Biochemist: The target is a PemK-like, MazF-like toxin of a type II toxin-antitoxin system from Alphaproteobacteria.

Its sequence: MAADVWRYPYLWHCQHGDGDTEGRKARPVAFVAVLPGKAEGTNLFILAITSPQPGRDRVAVGVPEIERRGAGLDAIPLWIIVDEYNHDILESSAYFEPGARIGAFSPSFHKKVMSAFMATVRAGQSKAIPRAD

The starting nanobody, numbered sequentially: QVQLVESGGGLVQAGGSLRLSCAASGFTFSRSYMGWYRQAPGKQRELVAAIFSGGGTDYADFVEGRFTISRGNAKNTVYLQMNSLSVEDTAVYYCATLLAVTVFVIQFYWGQGTQVTVSS

A model of the two together, with the target as the first chain:
């Protein structure tokens, strides 16, 4: 299945540790999963897309040119950060605006991103940032 | 299948009040995000008020305490009480919900809108 790309006020792990509860600026993000919960609602697992090449201490997946074009992203080098994520609840989120959907990644590229993300989770290297406080 | 139907719009003098209603069907209403949005001619659609599954609410700054969103889960209906209306509130008002479509995709669903016109 294709996976959504949205503008979303992503909150970085370092910002959350500094006491920030709001993302500073809407940026492109990708959904790695949209999963039904029982009582809490629909869980969103959201990855940041960034233009500066990430530092060597980060785990990231480069976005191929064909995927940037297909998703409607800027024609610059982009990376998906997979060693942290925002966790949101769809039904209680204040962070989604109409018209903020950018596009979608292909199923094959999304599978690559999911595999990289799951590897960080299994290694204990993924940091969750809750947005549904 | 998802259906949102707004009502209660109309012509009102400045300082007046209106109550908008939005009847929802085709999804689990009681656990859903519901929002009121508006679009004036030549402007972009903007959030007015939102109500979340837990009952929390959010309002655009321009509302300035004049509007109240609420929901009646037994009637699958969301409401917008609009008081102290001014000419700047003239717009088509839309009801919306935001639902998961797939395990990777979310989507807004919209009603057809109801016109609110505030005369001076």
């Amino acid at each position: 299945m294709a996976a959504d790309v949205w503008r979303y006020p992503y909150l970085w792990h370092c910002q959350h540790g500094d006491g920030d509860t709001e993302g500073r600026k809407a940026r492109p993000v990708a959904f790695v999963a949209v999963l039904p919960g029982k009582a809490e609602g629909t869980n969103l697992f959201i990855l940041a897309i960034t233009s500066p090449q990430p530092g060597r201490d980060r785990v990231a997946v480069g976005v191929p040119e064909i995927e940037r074009r297909g998703a409607g992203l800027d024609a610059i080098p982009l990376w998906i950060i997979v060693d942290e994520y925002n966790h949101d609840i769809l039904e209680s989120s204040a962070y989604f605006e109409p018209g903020a959907r950018i596009g979608a990644f292909s199923p094959s590229f999304h599978k690559k991103v999911m595999s990289a993300f799951m590897a960080t989770v299994r290694a204990g290297q993924s940091k969750a940032i809750p947005r549904a406080d | 299948q998802v259906q949102l139907v707004e009502s209660g719009g109309g012509l009102v003098q400045a300082g007046g009040s209106l109550r908008l209603s939005c009847a929802a069907s085709g999804f689990t209403f009681s656990r859903s995000y519901m929002g009121w949005y508006r679009q004036a001619p030549g402007k972009q659609r903007e959030l007015v008020a939102a109500i979340f599954s837990g009952g929390g609410t959010d309002y655009a700054d321009f509302v300035e305490g004049r509007f109240t969103i609420s929901r009646g889960n037994a009637k699958n209906t969301v409401y917008l009480q609009m008081n102290s209306l001014s000419v700047e509130d003239t717009a088509v008002y839309y009801c919306a919900t935001l639902l998961a479509v797939t395990v990777f995709v979310i989507q807004f669903y919209w009603g057809q809108g109801t016109q609110v016109t505030v005369s001076s």

The structures and binding effects are all computed, and would need confirming by experiment.

Take valine in place of Leu99, a CDR3 residue that only grazes target Leu90. Tell me plainly, is it predicted to help or harm binding?

Structural biologist: To harm it, badly. No reliable binding pose emerges. So slight a contact doesn't explain that, though leucine may support the loop's shape.

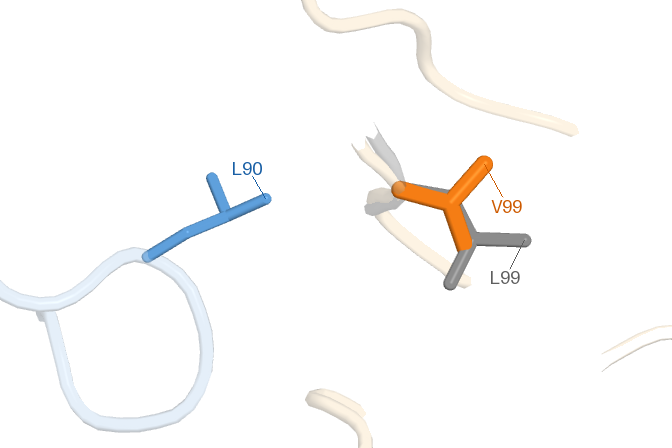
Valine in place of Leu99 near target Leu90, with the old side chain gray, the new one orange and the target blue. Throughout, dashed lines are the polar contacts of just the one model drawn; the text follows the consensus of the predictions, so the two can differ.

Biochemist: Val105 in CDR3 rests against target Asp4. Should serine in its place bind worse than the starting design?

Structural biologist: No, it is predicted to bind far better, and becomes the reference we build on. Serine still meets Asp4, and binder Arg31 gains a hydrogen bond to the target's Ala39 backbone. A small polar group probably suits the acidic neighbor better than a greasy one.

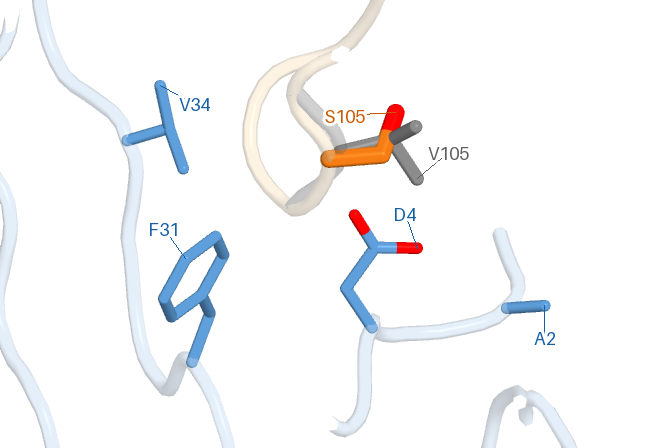
Serine in place of Val105, with target Ala2, Asp4, Phe31 and Val34.

Biochemist: Would aspartate in place of that Ser105, beside target Asp4, be a step backward?

Structural biologist: Yes, predicted binding worsens sharply, with no convincing pose. The two negative charges probably repel. Serine stays.

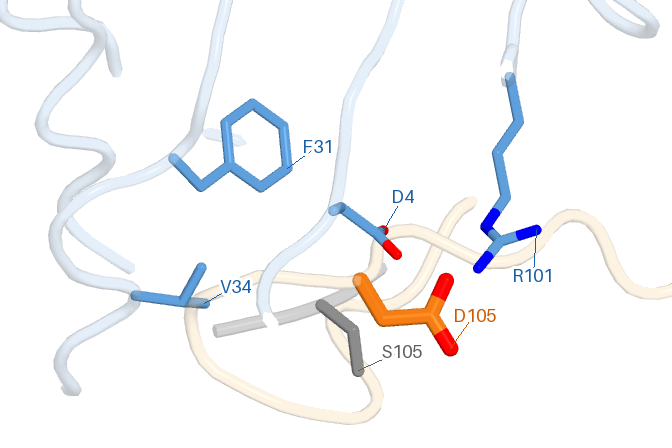
Aspartate in place of Ser105, overlaid on the reference pose, with target Asp4, Phe31, Val34 and Arg101.

Biochemist: Gly56 in CDR2 has no lasting contact with the target. Is arginine in its place tolerated?

Structural biologist: Yes, and predicted affinity even improves. The long side chain hydrogen-bonds to the backbone of target Ser92, plausibly adding an anchor where glycine offers none. This candidate is the new reference.

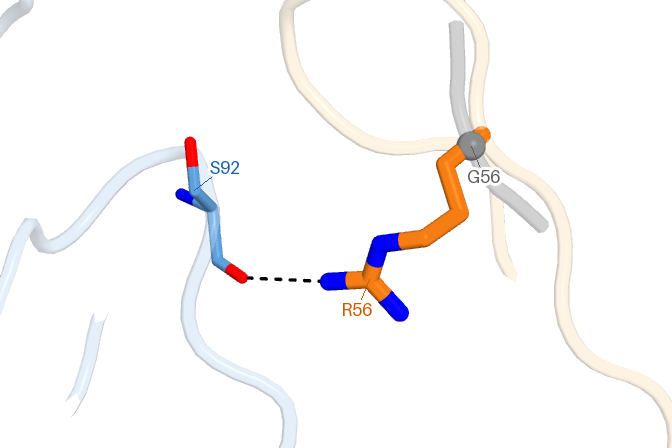
Arginine in place of Gly56, with target Ser92.

Biochemist: Leu98 in CDR3 lies against target Leu90 and Phe96. Does phenylalanine in its place help or harm?

Structural biologist: It harms modelled binding greatly, leaving no trustworthy pose. The rigid ring may be too bulky for this hydrophobic spot, so we keep leucine.

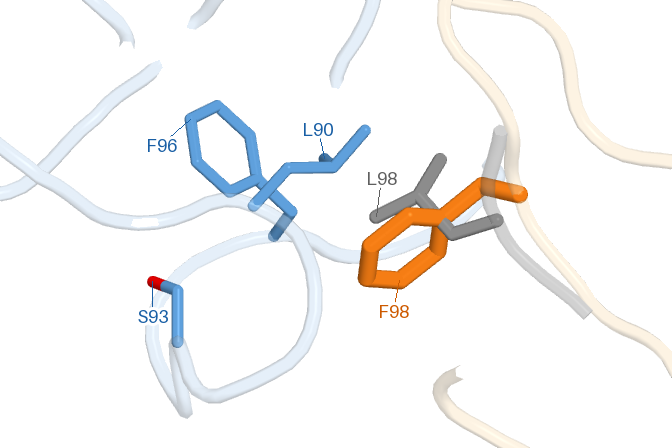
Phenylalanine in place of Leu98, with target Leu90, Ser93 and Phe96.

Biochemist: Phe104 in CDR3 touches target Met1, Ala3 and His110, and pairs backbone to backbone with Asp4. Should methionine in its place bind worse than the reference?

Structural biologist: No, the prediction is about the same, so the reference stands. Methionine keeps those contacts and adds target Ala2, while binder Val103 picks up target Met1. A flexible hydrophobic chain seems to serve as well as the ring.

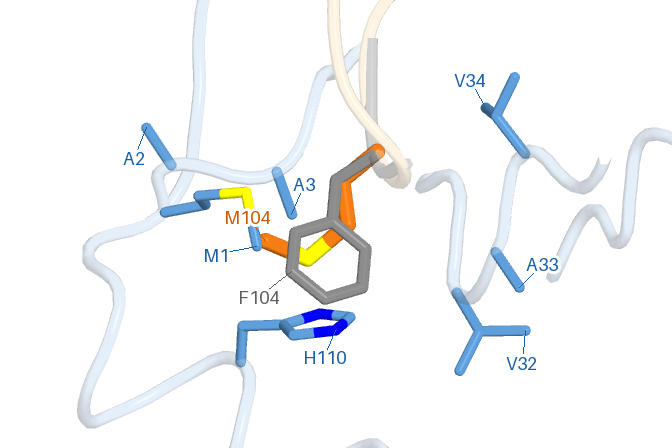
Methionine in place of Phe104, with target Met1, Ala2, Ala3 and His110.

Biochemist: Back to the binder's contact with target Leu90 and Phe96. Would valine in place of Leu98 be a step backward?

Structural biologist: No, the prediction is more like standing still, and leucine stays. Valine reaches only Leu90, and binder Ile106 loses touch with target Val34. This position apparently accepts a smaller side chain more readily than a larger one.

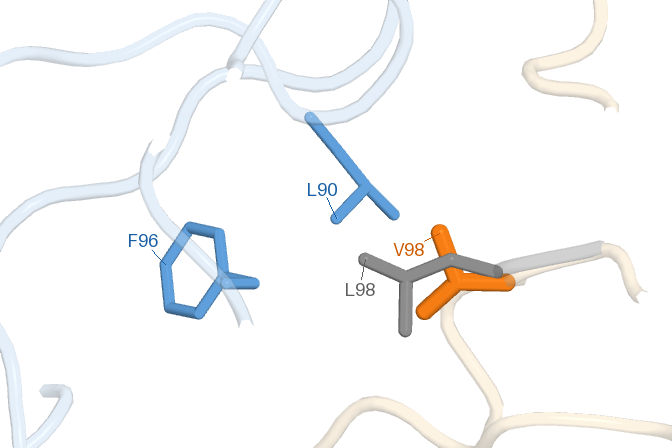
Valine in place of Leu98, with target Leu90 and Phe96.

Biochemist: Phe108 in CDR3 sits against target Trp6, Phe96, Glu97 and Pro98. Is tryptophan in its place tolerated without loss of affinity?

Structural biologist: Yes, and computed affinity rises, making this the reference. Tryptophan keeps Trp6, Glu97 and Pro98 but loses Phe96, so the contacts alone don't explain the gain. Its broader ring may cover that surface better.

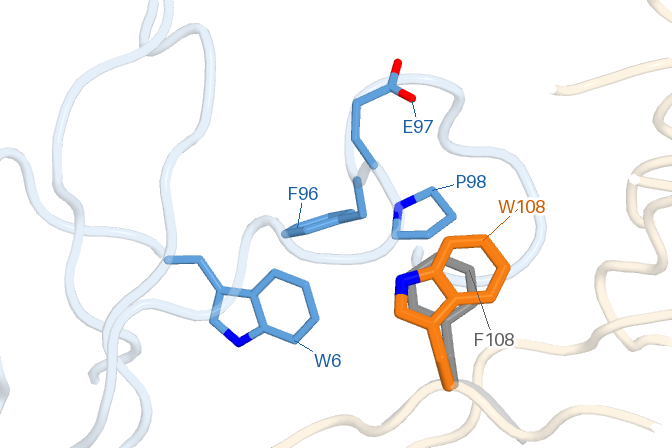
Tryptophan in place of Phe108, with target Trp6, Phe96, Glu97 and Pro98.

Biochemist: Phe52 in CDR2 lies along the target loop at Ser92, Ser93 and Ala94. Plainly, does threonine in its place help or harm?

Structural biologist: It harms predicted binding, so we drop it. Threonine reaches only Ser92. Binder Tyr33 settles against target Glu91, and binder Phe104 against target Val32, but these apparently cannot replace the ring's coverage of the loop.

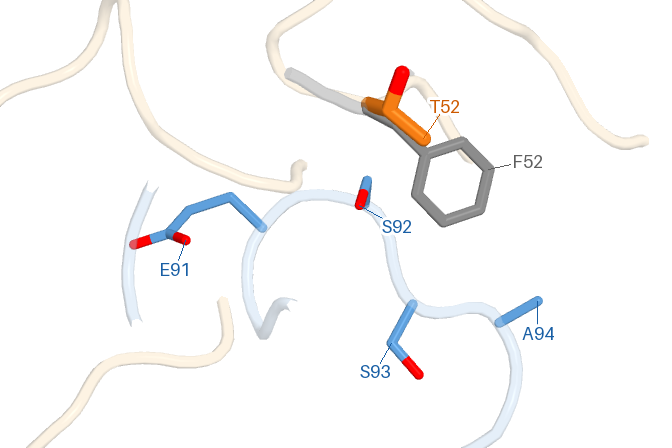
Threonine in place of Phe52, with target Glu91, Ser92, Ser93 and Ala94.

Biochemist: One candidate has two CDR3 swaps, tyrosine in place of Val103 and asparagine in place of Ile106. Val103 pairs backbones with target Val34. Ile106 bonds through its backbone to target Asp4 and nestles among Trp6, Phe31, Val34, Leu90 and Phe96. Should the pair bind worse?

Structural biologist: Yes, it is predicted to be far worse than the reference, with no credible pose. I suspect the cost of putting a polar amide in that hydrophobic pocket, but neither swap appears alone, so the blame can't be assigned.

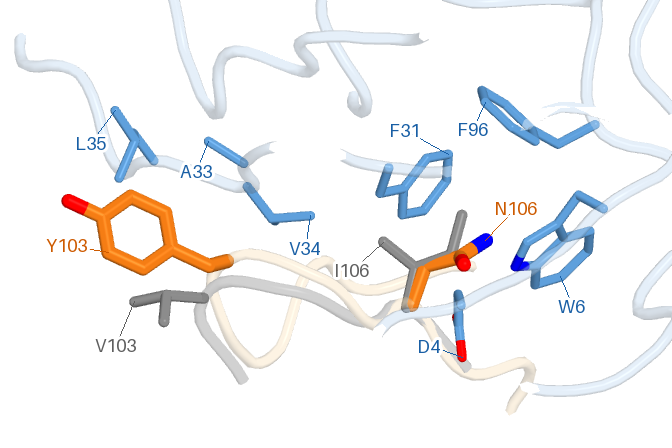
Tyrosine in place of Val103 and asparagine in place of Ile106, overlaid on the reference pose, with target Asp4, Trp6, Phe31, Val34 and Phe96.

Biochemist: Would tyrosine in place of Phe104, against target Met1, Ala3 and His110, set the binder back?

Structural biologist: No, expected binding hardly moves, and we keep phenylalanine. Those contacts and the backbone bond to target Asp4 persist. As with methionine, a sizeable, largely hydrophobic side chain seems sufficient.

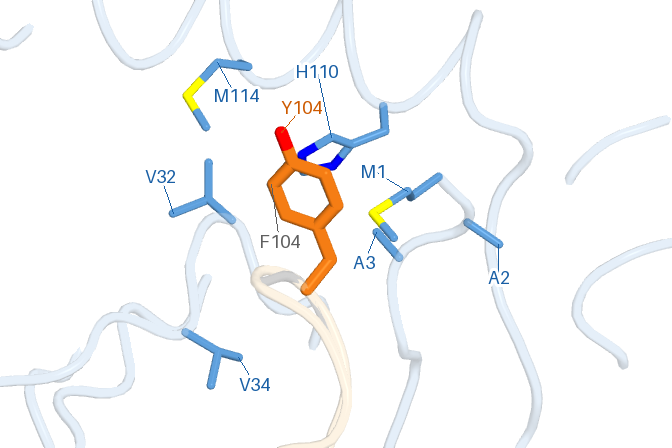
Tyrosine in place of Phe104, with target Met1, Ala3, His110 and Met114.

Biochemist: Ser32 in CDR1 just brushes target Glu91. Is arginine in its place tolerated?

Structural biologist: No, predicted affinity falls, so serine stays. Arginine forms a salt bridge with Glu91, and binder Phe104 gains target Val32, but binder Arg31 loses its hydrogen bond to the target's Lys38 backbone. The charge pair may not repay disturbing CDR1.

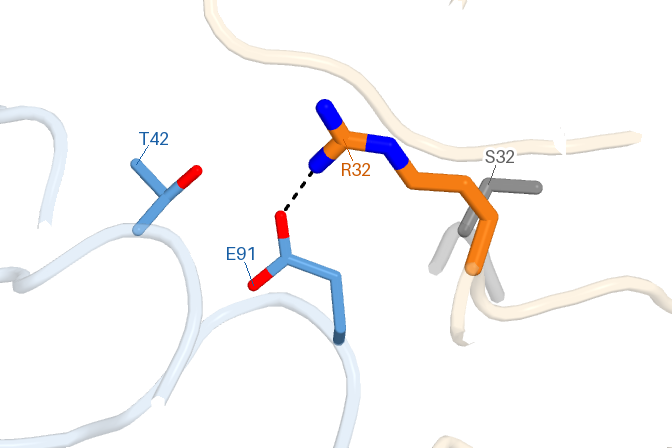
Arginine in place of Ser32, with target Thr42 and Glu91.

Biochemist: Consider proline in place of Phe52 together with valine in place of Ile106. The old residues occupy the target's Ser92 to Ala94 loop and its hydrophobic pocket, respectively. Help or harm?

Structural biologist: Severe predicted harm, so neither is kept. Proline touches only target Ser92, and valine no longer reaches target Phe96. Binder Arg56 loses its bond to Ser92, although binder Tyr33 gains contact with target Glu91. Both smaller side chains probably leave surface uncovered, but their shares can't be separated.

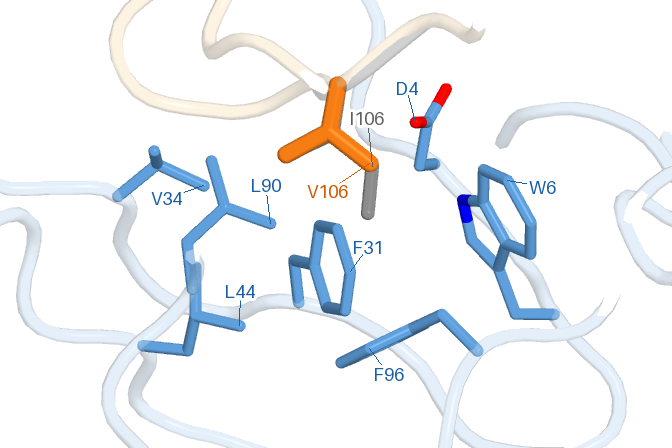
Valine in place of Ile106, with target Trp6, Phe31, Val34, Leu90 and Phe96.

Biochemist: Now arginine in place of Tyr33 in CDR1, plus arginine in place of Ser53 in CDR2. Tyr33 skims target Glu91, while Ser53 rests on it and shares a backbone hydrogen bond. Should this candidate bind worse?

Structural biologist: No, it is expected to bind better, and becomes the reference. Both arginines lie against Glu91, and the backbone bond survives. Arg33 also hydrogen-bonds to the target backbone at Ser93, and Arg53 at Ala39, though binder Arg31 loses its bond to target Lys38. The new bonds and positive charge near the glutamate may help, but the credit belongs to the pair.

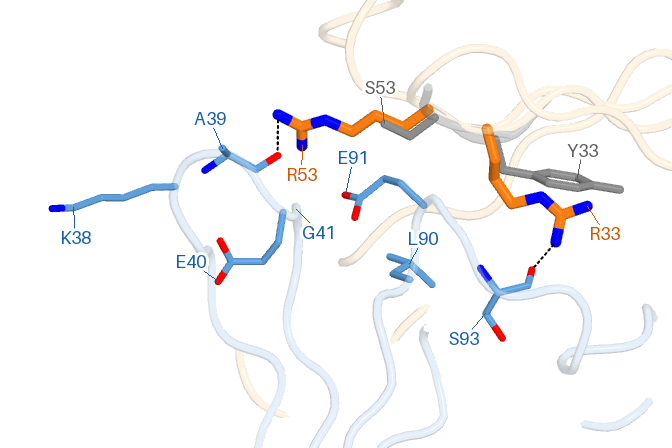
Arginines in place of Tyr33 and Ser53, with target Lys38, Ala39, Glu91 and Ser93.

Biochemist: Binder Ser105 now sits only lightly against target Asp4, Phe31 and Val34. Would tryptophan in its place be a step backward?

Structural biologist: Yes, modelled binding worsens greatly. Tryptophan presses on target Asp4 and Arg101. Binder Arg31 regains its bond to target Lys38, but binder Phe104 loses target Ala3. The bulk probably shifts the neighboring stretch of CDR3.

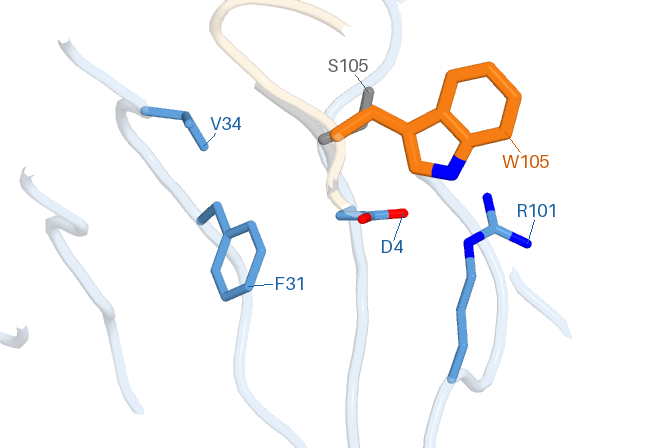
Tryptophan in place of Ser105, with target Asp4, Phe31, Val34 and Arg101.

Biochemist: Which candidate ranks best overall?

Structural biologist: The one carrying Arg33, Arg53, Arg56, Ser105 and Trp108. It has a confidently modelled interface and is predicted to bind far better than the start.

Its sequence: QVQLVESGGGLVQAGGSLRLSCAASGFTFSRSRMGWYRQAPGKQRELVAAIFRGGRTDYADFVEGRFTISRGNAKNTVYLQMNSLSVEDTAVYYCATLLAVTVFSIQWYWGQGTQVTVSS

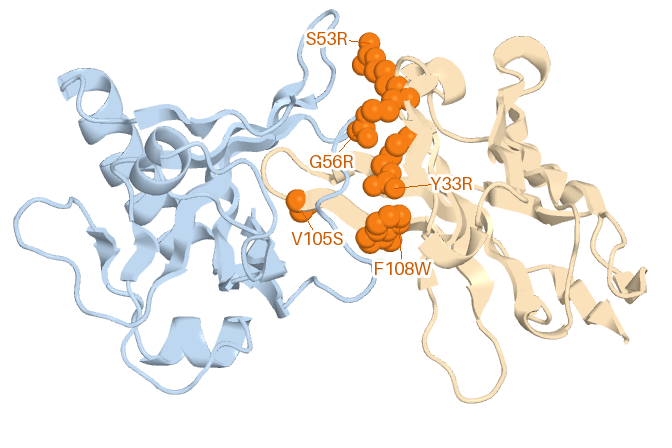
The whole final complex, with the target pale blue, the binder pale orange and side chains that differ from the start as orange spheres.

Biochemist: So what does this target want from a binder?

Structural biologist: The predictions favor a CDR3 whose backbone bonds to target Asp4 and Val34, with Ile106 filling the hydrophobic pocket. Around it, they favor leucine or valine at binder position 98, leucine at 99, an aromatic residue or methionine at 104, and small, uncharged serine at 105. Tryptophan suits 108, joining framework Tyr37 and Trp110 on target Pro98.

Along the target's Glu91 to Ala94 loop, they favor the binder's Phe52 ring and arginines that reach backbone atoms, at 56 and jointly at 33 and 53.

They argue against negative charge or bulk at 105, phenylalanine at 98, valine at 99, threonine at 52, and arginine at 32 despite its salt bridge. Shrinking Ile106 or making it polar also looks risky, though that evidence comes only from paired swaps.